# Shaping a minibinder against a Bacillota anti-sigma factor antagonist

The target is an anti-sigma factor antagonist from Bacillota: MKEVTVQELKPAITIALSGTIDSGNAEEFGAEVIAAYDSAPGDIRFLCKELEFIDSTTLGTFVKILKHVKTDGHKMRLEGLNPHIKKLFVICALDTIMEIAS

The starting minibinder is: QNNSSREVEKSVTGKFKDGSTFDVLKIKIGKRTLVFIILYASKKKKEKILKKLKKFGTDVDAVIEFLQKLAAQ

This is the structural model for those sequences.
Amino acid sequence: MKEVTVQELKPAITIALSGTIDSGNAEEFGAEVIAAYDSAPGDIRFLCKELEFIDSTTLGTFVKILKHVKTDGHKMRLEGLNPHIKKLFVICALDTIMEIAS
Amino acid sequence: QNNSSREVEKSVTGKFKDGSTFDVLKIKIGKRTLVFIILYASKKKKEKILKKLKKFGTDVDAVIEFLQKLAAQ
Repeated sequence: MKEVTVQELKPAITIALSGTIDSGNAEEFGAEVIAAYDSAPGDIRFLCKELEFIDSTTLGTFVKILKHVKTDGHKMRLEGLNPHIKKLFVICALDTIMEIAS
Repeated sequence: QNNSSREVEKSVTGKFKDGSTFDVLKIKIGKRTLVFIILYASKKKKEKILKKLKKFGTDVDAVIEFLQKLAAQ
């Protein structure tokens, strides 16, 4: 008999971030996230309480990740953004296309 | 930092008694560190674990200890 999915044991990816993400590392960060997603496709949650700084390049990287997972019907959420970083997402209206929680 | 190569600093897998699994991966990208936690579990179990993970942040050893203790129950 072929595979049987009896339970909804589906992957979920949690990624804890710290420090700084900017143009010097944002592309590599994005590639690592996408590689992890491709190995275990599921909803992605970023834990950002230790994330200290991002720039506009990094905002674009989060959008690229969102577009990638959304093609499969999965969701992306960021949690614990400090107020400065959260404001960057809100100013760019990214809170309207991805879930931003405190 | 030489190349922007990916280095795995810690990789731990485990299995809960109900058949759920976890995979914890700490990687370095240049001078940055990321901690990935991948859970194959029911929605309820994922939410329960997530509440604890939020407390640990990037403390990968605390994450692993918590998950291994939970799996031993």

All structures and binding outcomes described here are computed predictions, not laboratory measurements.

## The binder's third strand and its surroundings

Trial 1 changes the binder's V to I at position 35, which is predicted to impair binding. Both residues, in the third strand, form a backbone hydrogen bond with target A16. The larger isoleucine also presses against A16, but binder L53 and T58 lose contact with target T14 and L17, respectively. The extra bulk may displace these neighbours. The starting design remains the current lead.

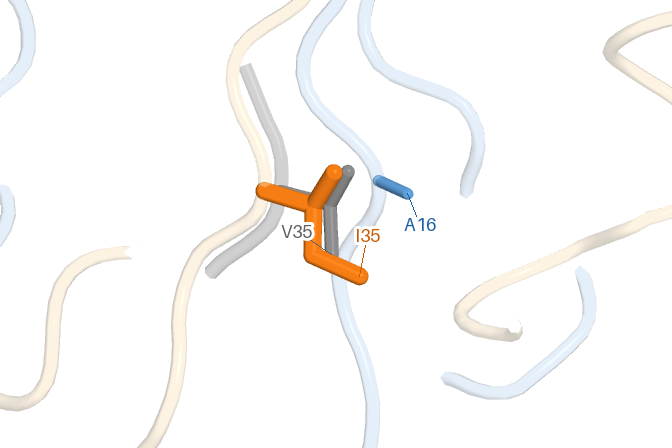
V to I at position 35 beside target A16, with the old side chain gray, the new one orange and target residues blue. The close-ups each come from a single predicted structure, whose polar contacts are dashed; some don't hold up in repeat predictions, and the text doesn't count them.

Trial 2, I to L at position 38, is expected to reduce affinity sharply. Binder I38 rests against target I13 and A40, whereas the variant cannot be placed reliably on the target. Since the two side chains are equal in size, isoleucine's shape or greater preference for strands may matter.

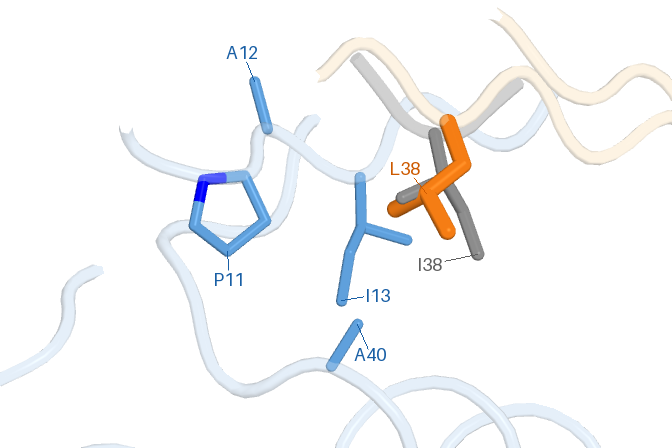
I to L at position 38, with target P11, A12, I13 and A40.

Trial 3 combines R to G at position 6, L to I at position 39 and Y to L at position 40, and underperforms badly in silico. In the current lead, R6 forms a salt bridge with target E32, L39 pairs its backbone with target A12, and Y40 contacts target P11 and A40. The variant yields no dependable binding geometry, and no single mutation can be blamed.

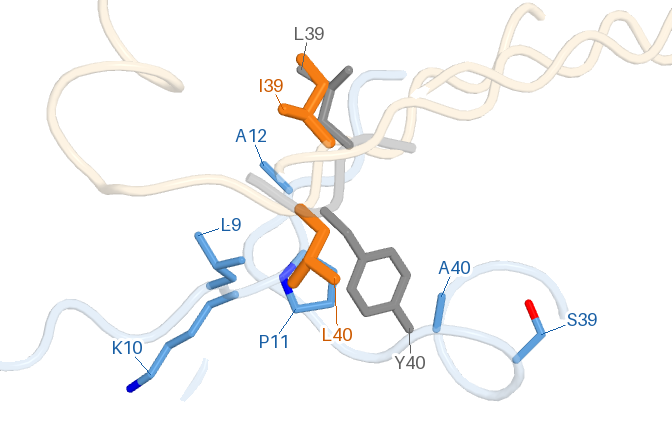
L to I at position 39 and Y to L at position 40, near target P11, A12 and A40.

Trial 4 changes S to A at position 4, in a loop, and is predicted to destabilize the complex greatly. Serine lies against target E28, while alanine finds no lasting partner, and binder L53 also loses target T14. A hydroxyl plausibly suits the acidic neighbour better, though these small changes hardly explain so large an effect.

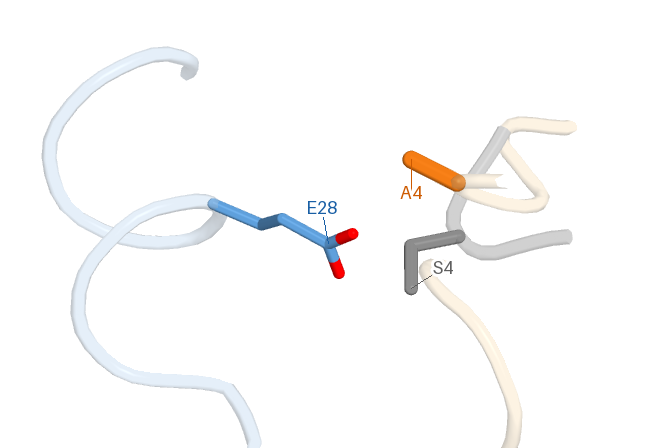
S to A at position 4, beside target E28.

Trial 5, K to A at position 46 in the first helix, is predicted to impair binding severely. Lysine hydrogen-bonds to the backbone of target K10 and leans on target A12. Alanine's side chain cannot make that bond, but without a trustworthy model of the variant complex the cause remains uncertain.

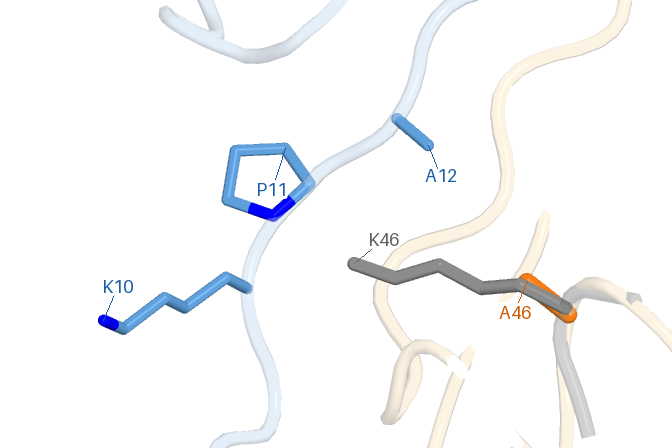
K to A at position 46, laid onto the earlier design's pose, with target K10, P11 and A12.

Trial 6 changes F to I at position 36 and is expected to enhance affinity greatly. Phenylalanine contacts target I15, E32, V33 and A36; isoleucine keeps only I15 and A36. Binder R32 moves from target T20 to N25 and F29, binder K54 gains target L47, and binder I29 loses target E32. A compact side chain may let the binder settle better where the target's strand and helix meet. This variant becomes the current lead.

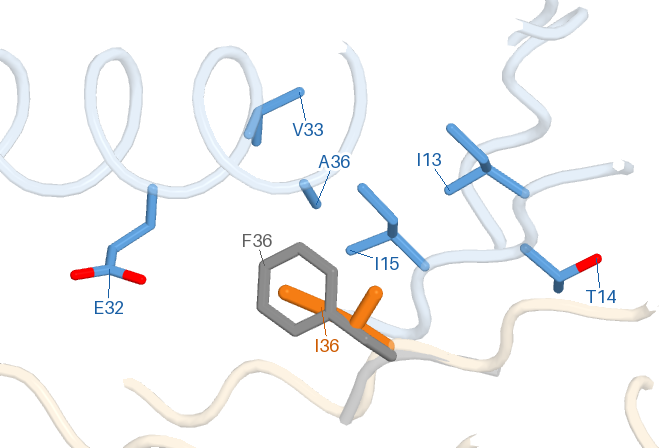
F to I at position 36, with target I15, E32, V33 and A36.

## Along the target strand from T14 to S18

Trial 7, L to Y at position 53 in the first helix, underperforms the current lead in silico. Tyrosine keeps leucine's contact with target T14 and adds a hydrogen bond to it. However, binder R32 loses target N25 and F29, and binder T33 loses its backbone pairing with target S18. The local gain seems to cost a better fit farther along the strand.

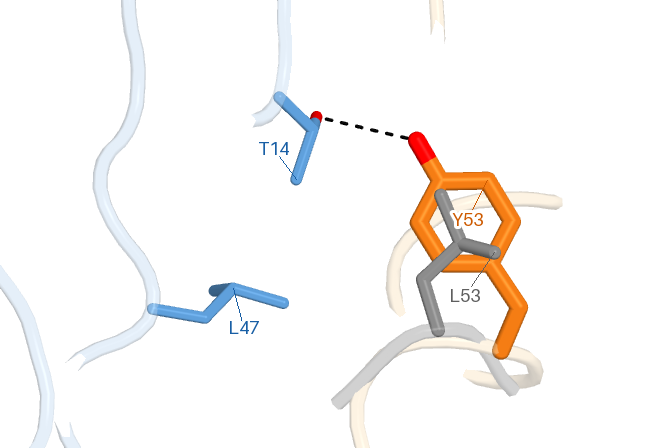
L to Y at position 53, with target T14 and L47.

In trial 8, I to S at position 37 is predicted to destabilize the complex markedly. Isoleucine meets target T14 through both backbone hydrogen bonding and side-chain contact, while the variant has no reliable bound arrangement. A polar hydroxyl may be poorly accommodated at this point in the paired strands.

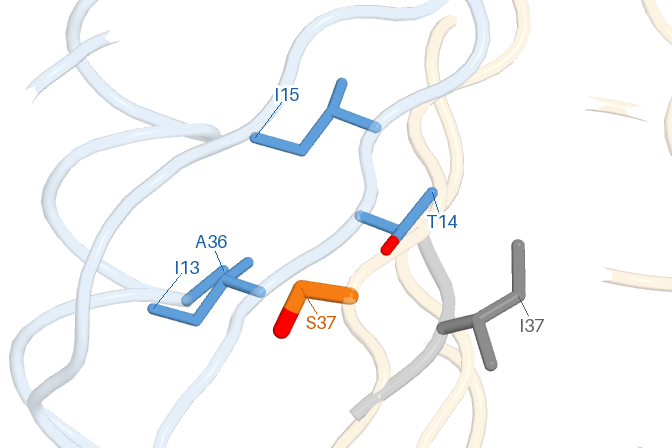
I to S at position 37, with target I13, T14 and I15.

Trial 9 changes T to H at position 58, with a large expected reduction in affinity. From its loop, threonine nestles against target A16, L17, S18 and E50, hydrogen-bonding to E50. Histidine merely touches E50. Binder I29 regains target E32, but binder R32 loses target I21 and F29, and binder T33 unpairs from target S18. The ring is probably too large for this niche.

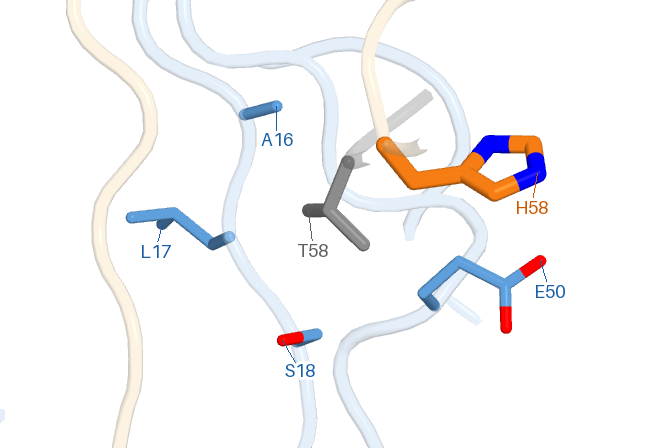
T to H at position 58, with target A16, L17, S18 and E50.

Trial 10, V to Q at position 35, underperforms by a wide margin in silico. Valine pairs its backbone with target A16, but no convincing complex emerges with glutamine. Together with the isoleucine result, this suggests that the site has little room for anything larger than valine.

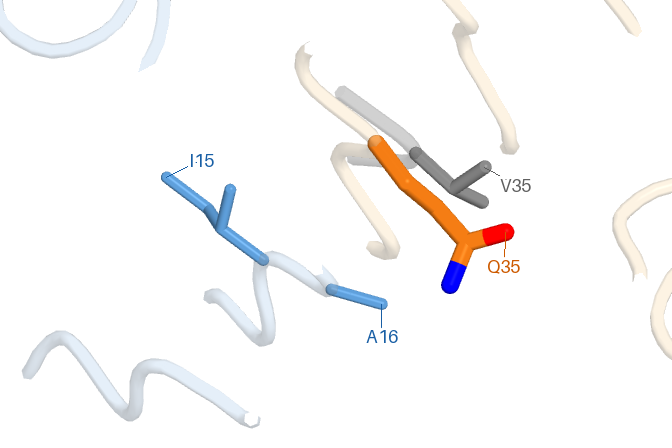
V to Q at position 35, laid onto the earlier design's pose, with target I15 and A16.

## The ends of the third strand

Trial 11 brings together Y to I at position 40, L to I at position 50 and F to Y at position 66, and is predicted to improve binding. Position 40 keeps target P11 and trades target A40 for L9, while binder A41 gains backbone pairing with target K10. Position 50 still contacts target R45, and position 66, in the second helix, has no persistent target contact either way. Longer strand pairing may explain the gain, although no mutation is tested alone. All three pass into the current lead.

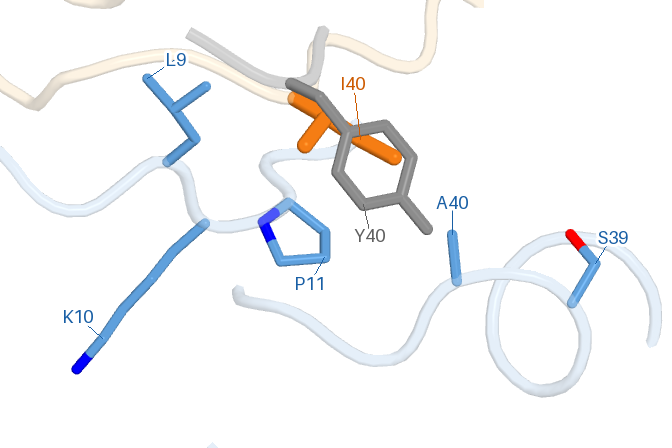
Y to I at position 40, with target L9, K10, P11 and A40.

Trial 12 changes R to I at position 32 and is predicted to stabilize the complex. Arginine contacts target I21 and F29. Isoleucine keeps both, adds target T20 and N25, and pairs its backbone with T20. New hydrogen bonds also link binder K31, I29 and S4 to target T20, N25 and E28, respectively. A branched nonpolar residue probably suits this hydrophobic patch and helps align the nearby backbone. The mutation is carried forward.

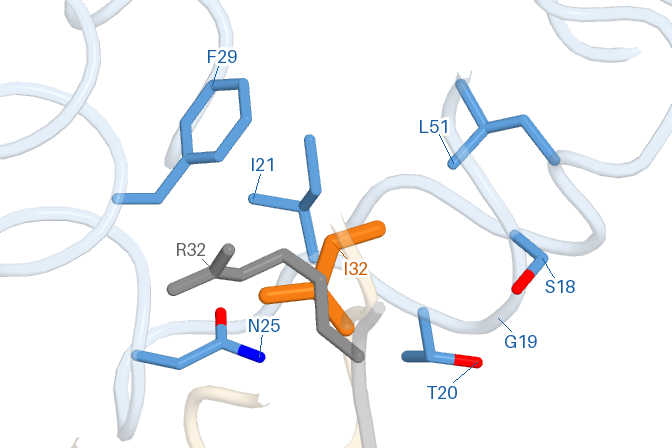
R to I at position 32, with target T20, I21, N25 and F29.

## The paired strands and the first helix

Trial 13 makes three mutations: I to P at position 36, A to V at position 41 and F to Y at position 56. Predicted binding is about the same. Proline keeps target I15 but loses target A36, position 41 stays paired with target K10, and position 56 still only grazes target E50. Binder S20, L34 and I38 gain contacts, perhaps offsetting losses at binder I40 and K46. Proline usually disrupts strands, so its tolerance in this combination should not be generalized. The current lead stays.

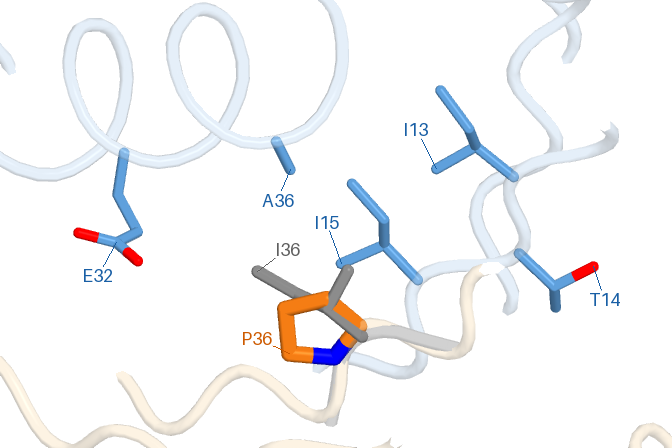
I to P at position 36, with target I15, E32 and A36.

Trial 14, I to A at position 37, leaves expected affinity essentially unchanged and is not kept. Backbone pairing with target T14 persists, binder I50 and I29 gain contact with target T14 and N25, respectively, and binder S4 loses its hydrogen bond to target E28. Serine's earlier result may therefore reflect polarity more than size, although it was tested in a different lead.

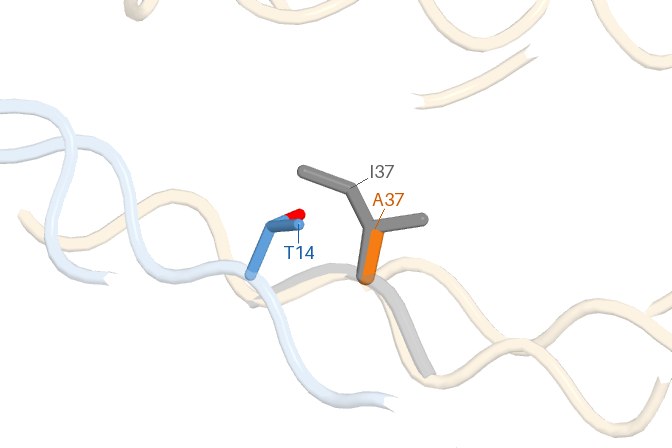
I to A at position 37, beside target T14.

Trial 15 changes A to I at position 41 and roughly matches the current lead in silico, without replacing it. Either residue pairs with target K10 through the backbone, which may be why the side chain matters little. Binder I38 gains target A36, while binder I40 loses target P11 and binder K46 loses its bond to target K10.

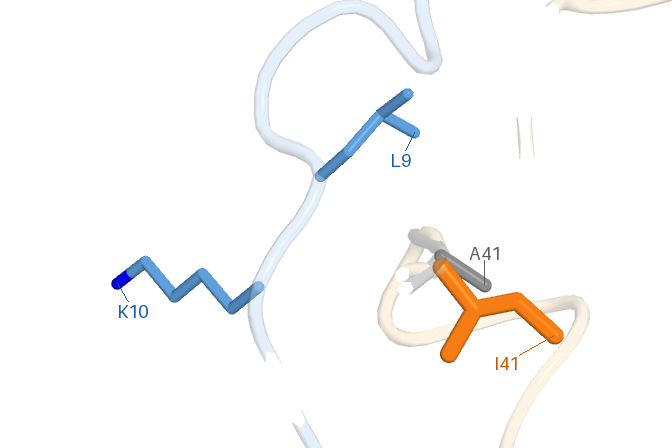
A to I at position 41, with target L9 and K10.

Trial 16 combines I to L at position 32, K to T at position 46 and F to I at position 56, with no clear change in predicted stability. Leucine retains contact with target T20, I21 and F29, but gives up N25 and the backbone bond to T20. Threonine loses the bond to target K10 and only brushes A12, while position 56 stays peripheral. Lysine at position 46 thus appears dispensable in this combination, despite the earlier alanine result. These mutations are not kept.

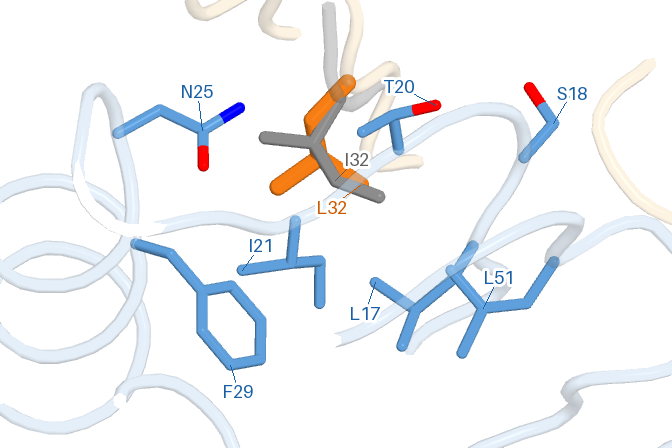
I to L at position 32, with target T20, I21, N25 and F29.

## The whole interface

The best design overall comes from trial 12 and far outperforms the start in silico. It differs from the start in having isoleucine at positions 32, 36, 40 and 50 and tyrosine at position 66, and its interface is modelled with confidence.

Its sequence is: QNNSSREVEKSVTGKFKDGSTFDVLKIKIGKITLVIIILIASKKKKEKIIKKLKKFGTDVDAVIEYLQKLAAQ

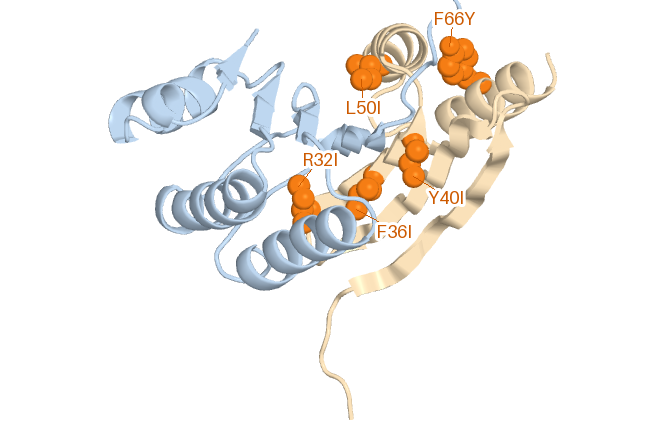
The final complex, with the target pale blue, the binder pale orange and side chains that differ from the start as orange spheres.

The predictions favor a binder whose residues 31 to 41 run alongside target K10 to T20, joined by backbone hydrogen bonds. Along this stretch they favor branched nonpolar side chains: isoleucine at position 32 against target I21 and F29, at position 36 against target I15 and A36, and at position 38 against target I13 and A40. Valine is preferred at position 35. Isoleucine also fits position 40, though its support comes from a combined trial.

Around the strand, the models favor small hydroxyl-bearing residues near target acids, with binder S4 at target E28 and binder T58 at target E50. They also retain salt bridges from binder R6 and K54 to target E32 and E79, neither tested in isolation. Alanine is tolerated at position 37 and isoleucine at position 41.

The predictions argue against aromatic bulk at positions 36, 53 and 58, polar residues at positions 35 and 37, leucine at position 38, and alanine at positions 4 and 46. An added local contact is not favored when it costs backbone pairing or fit elsewhere.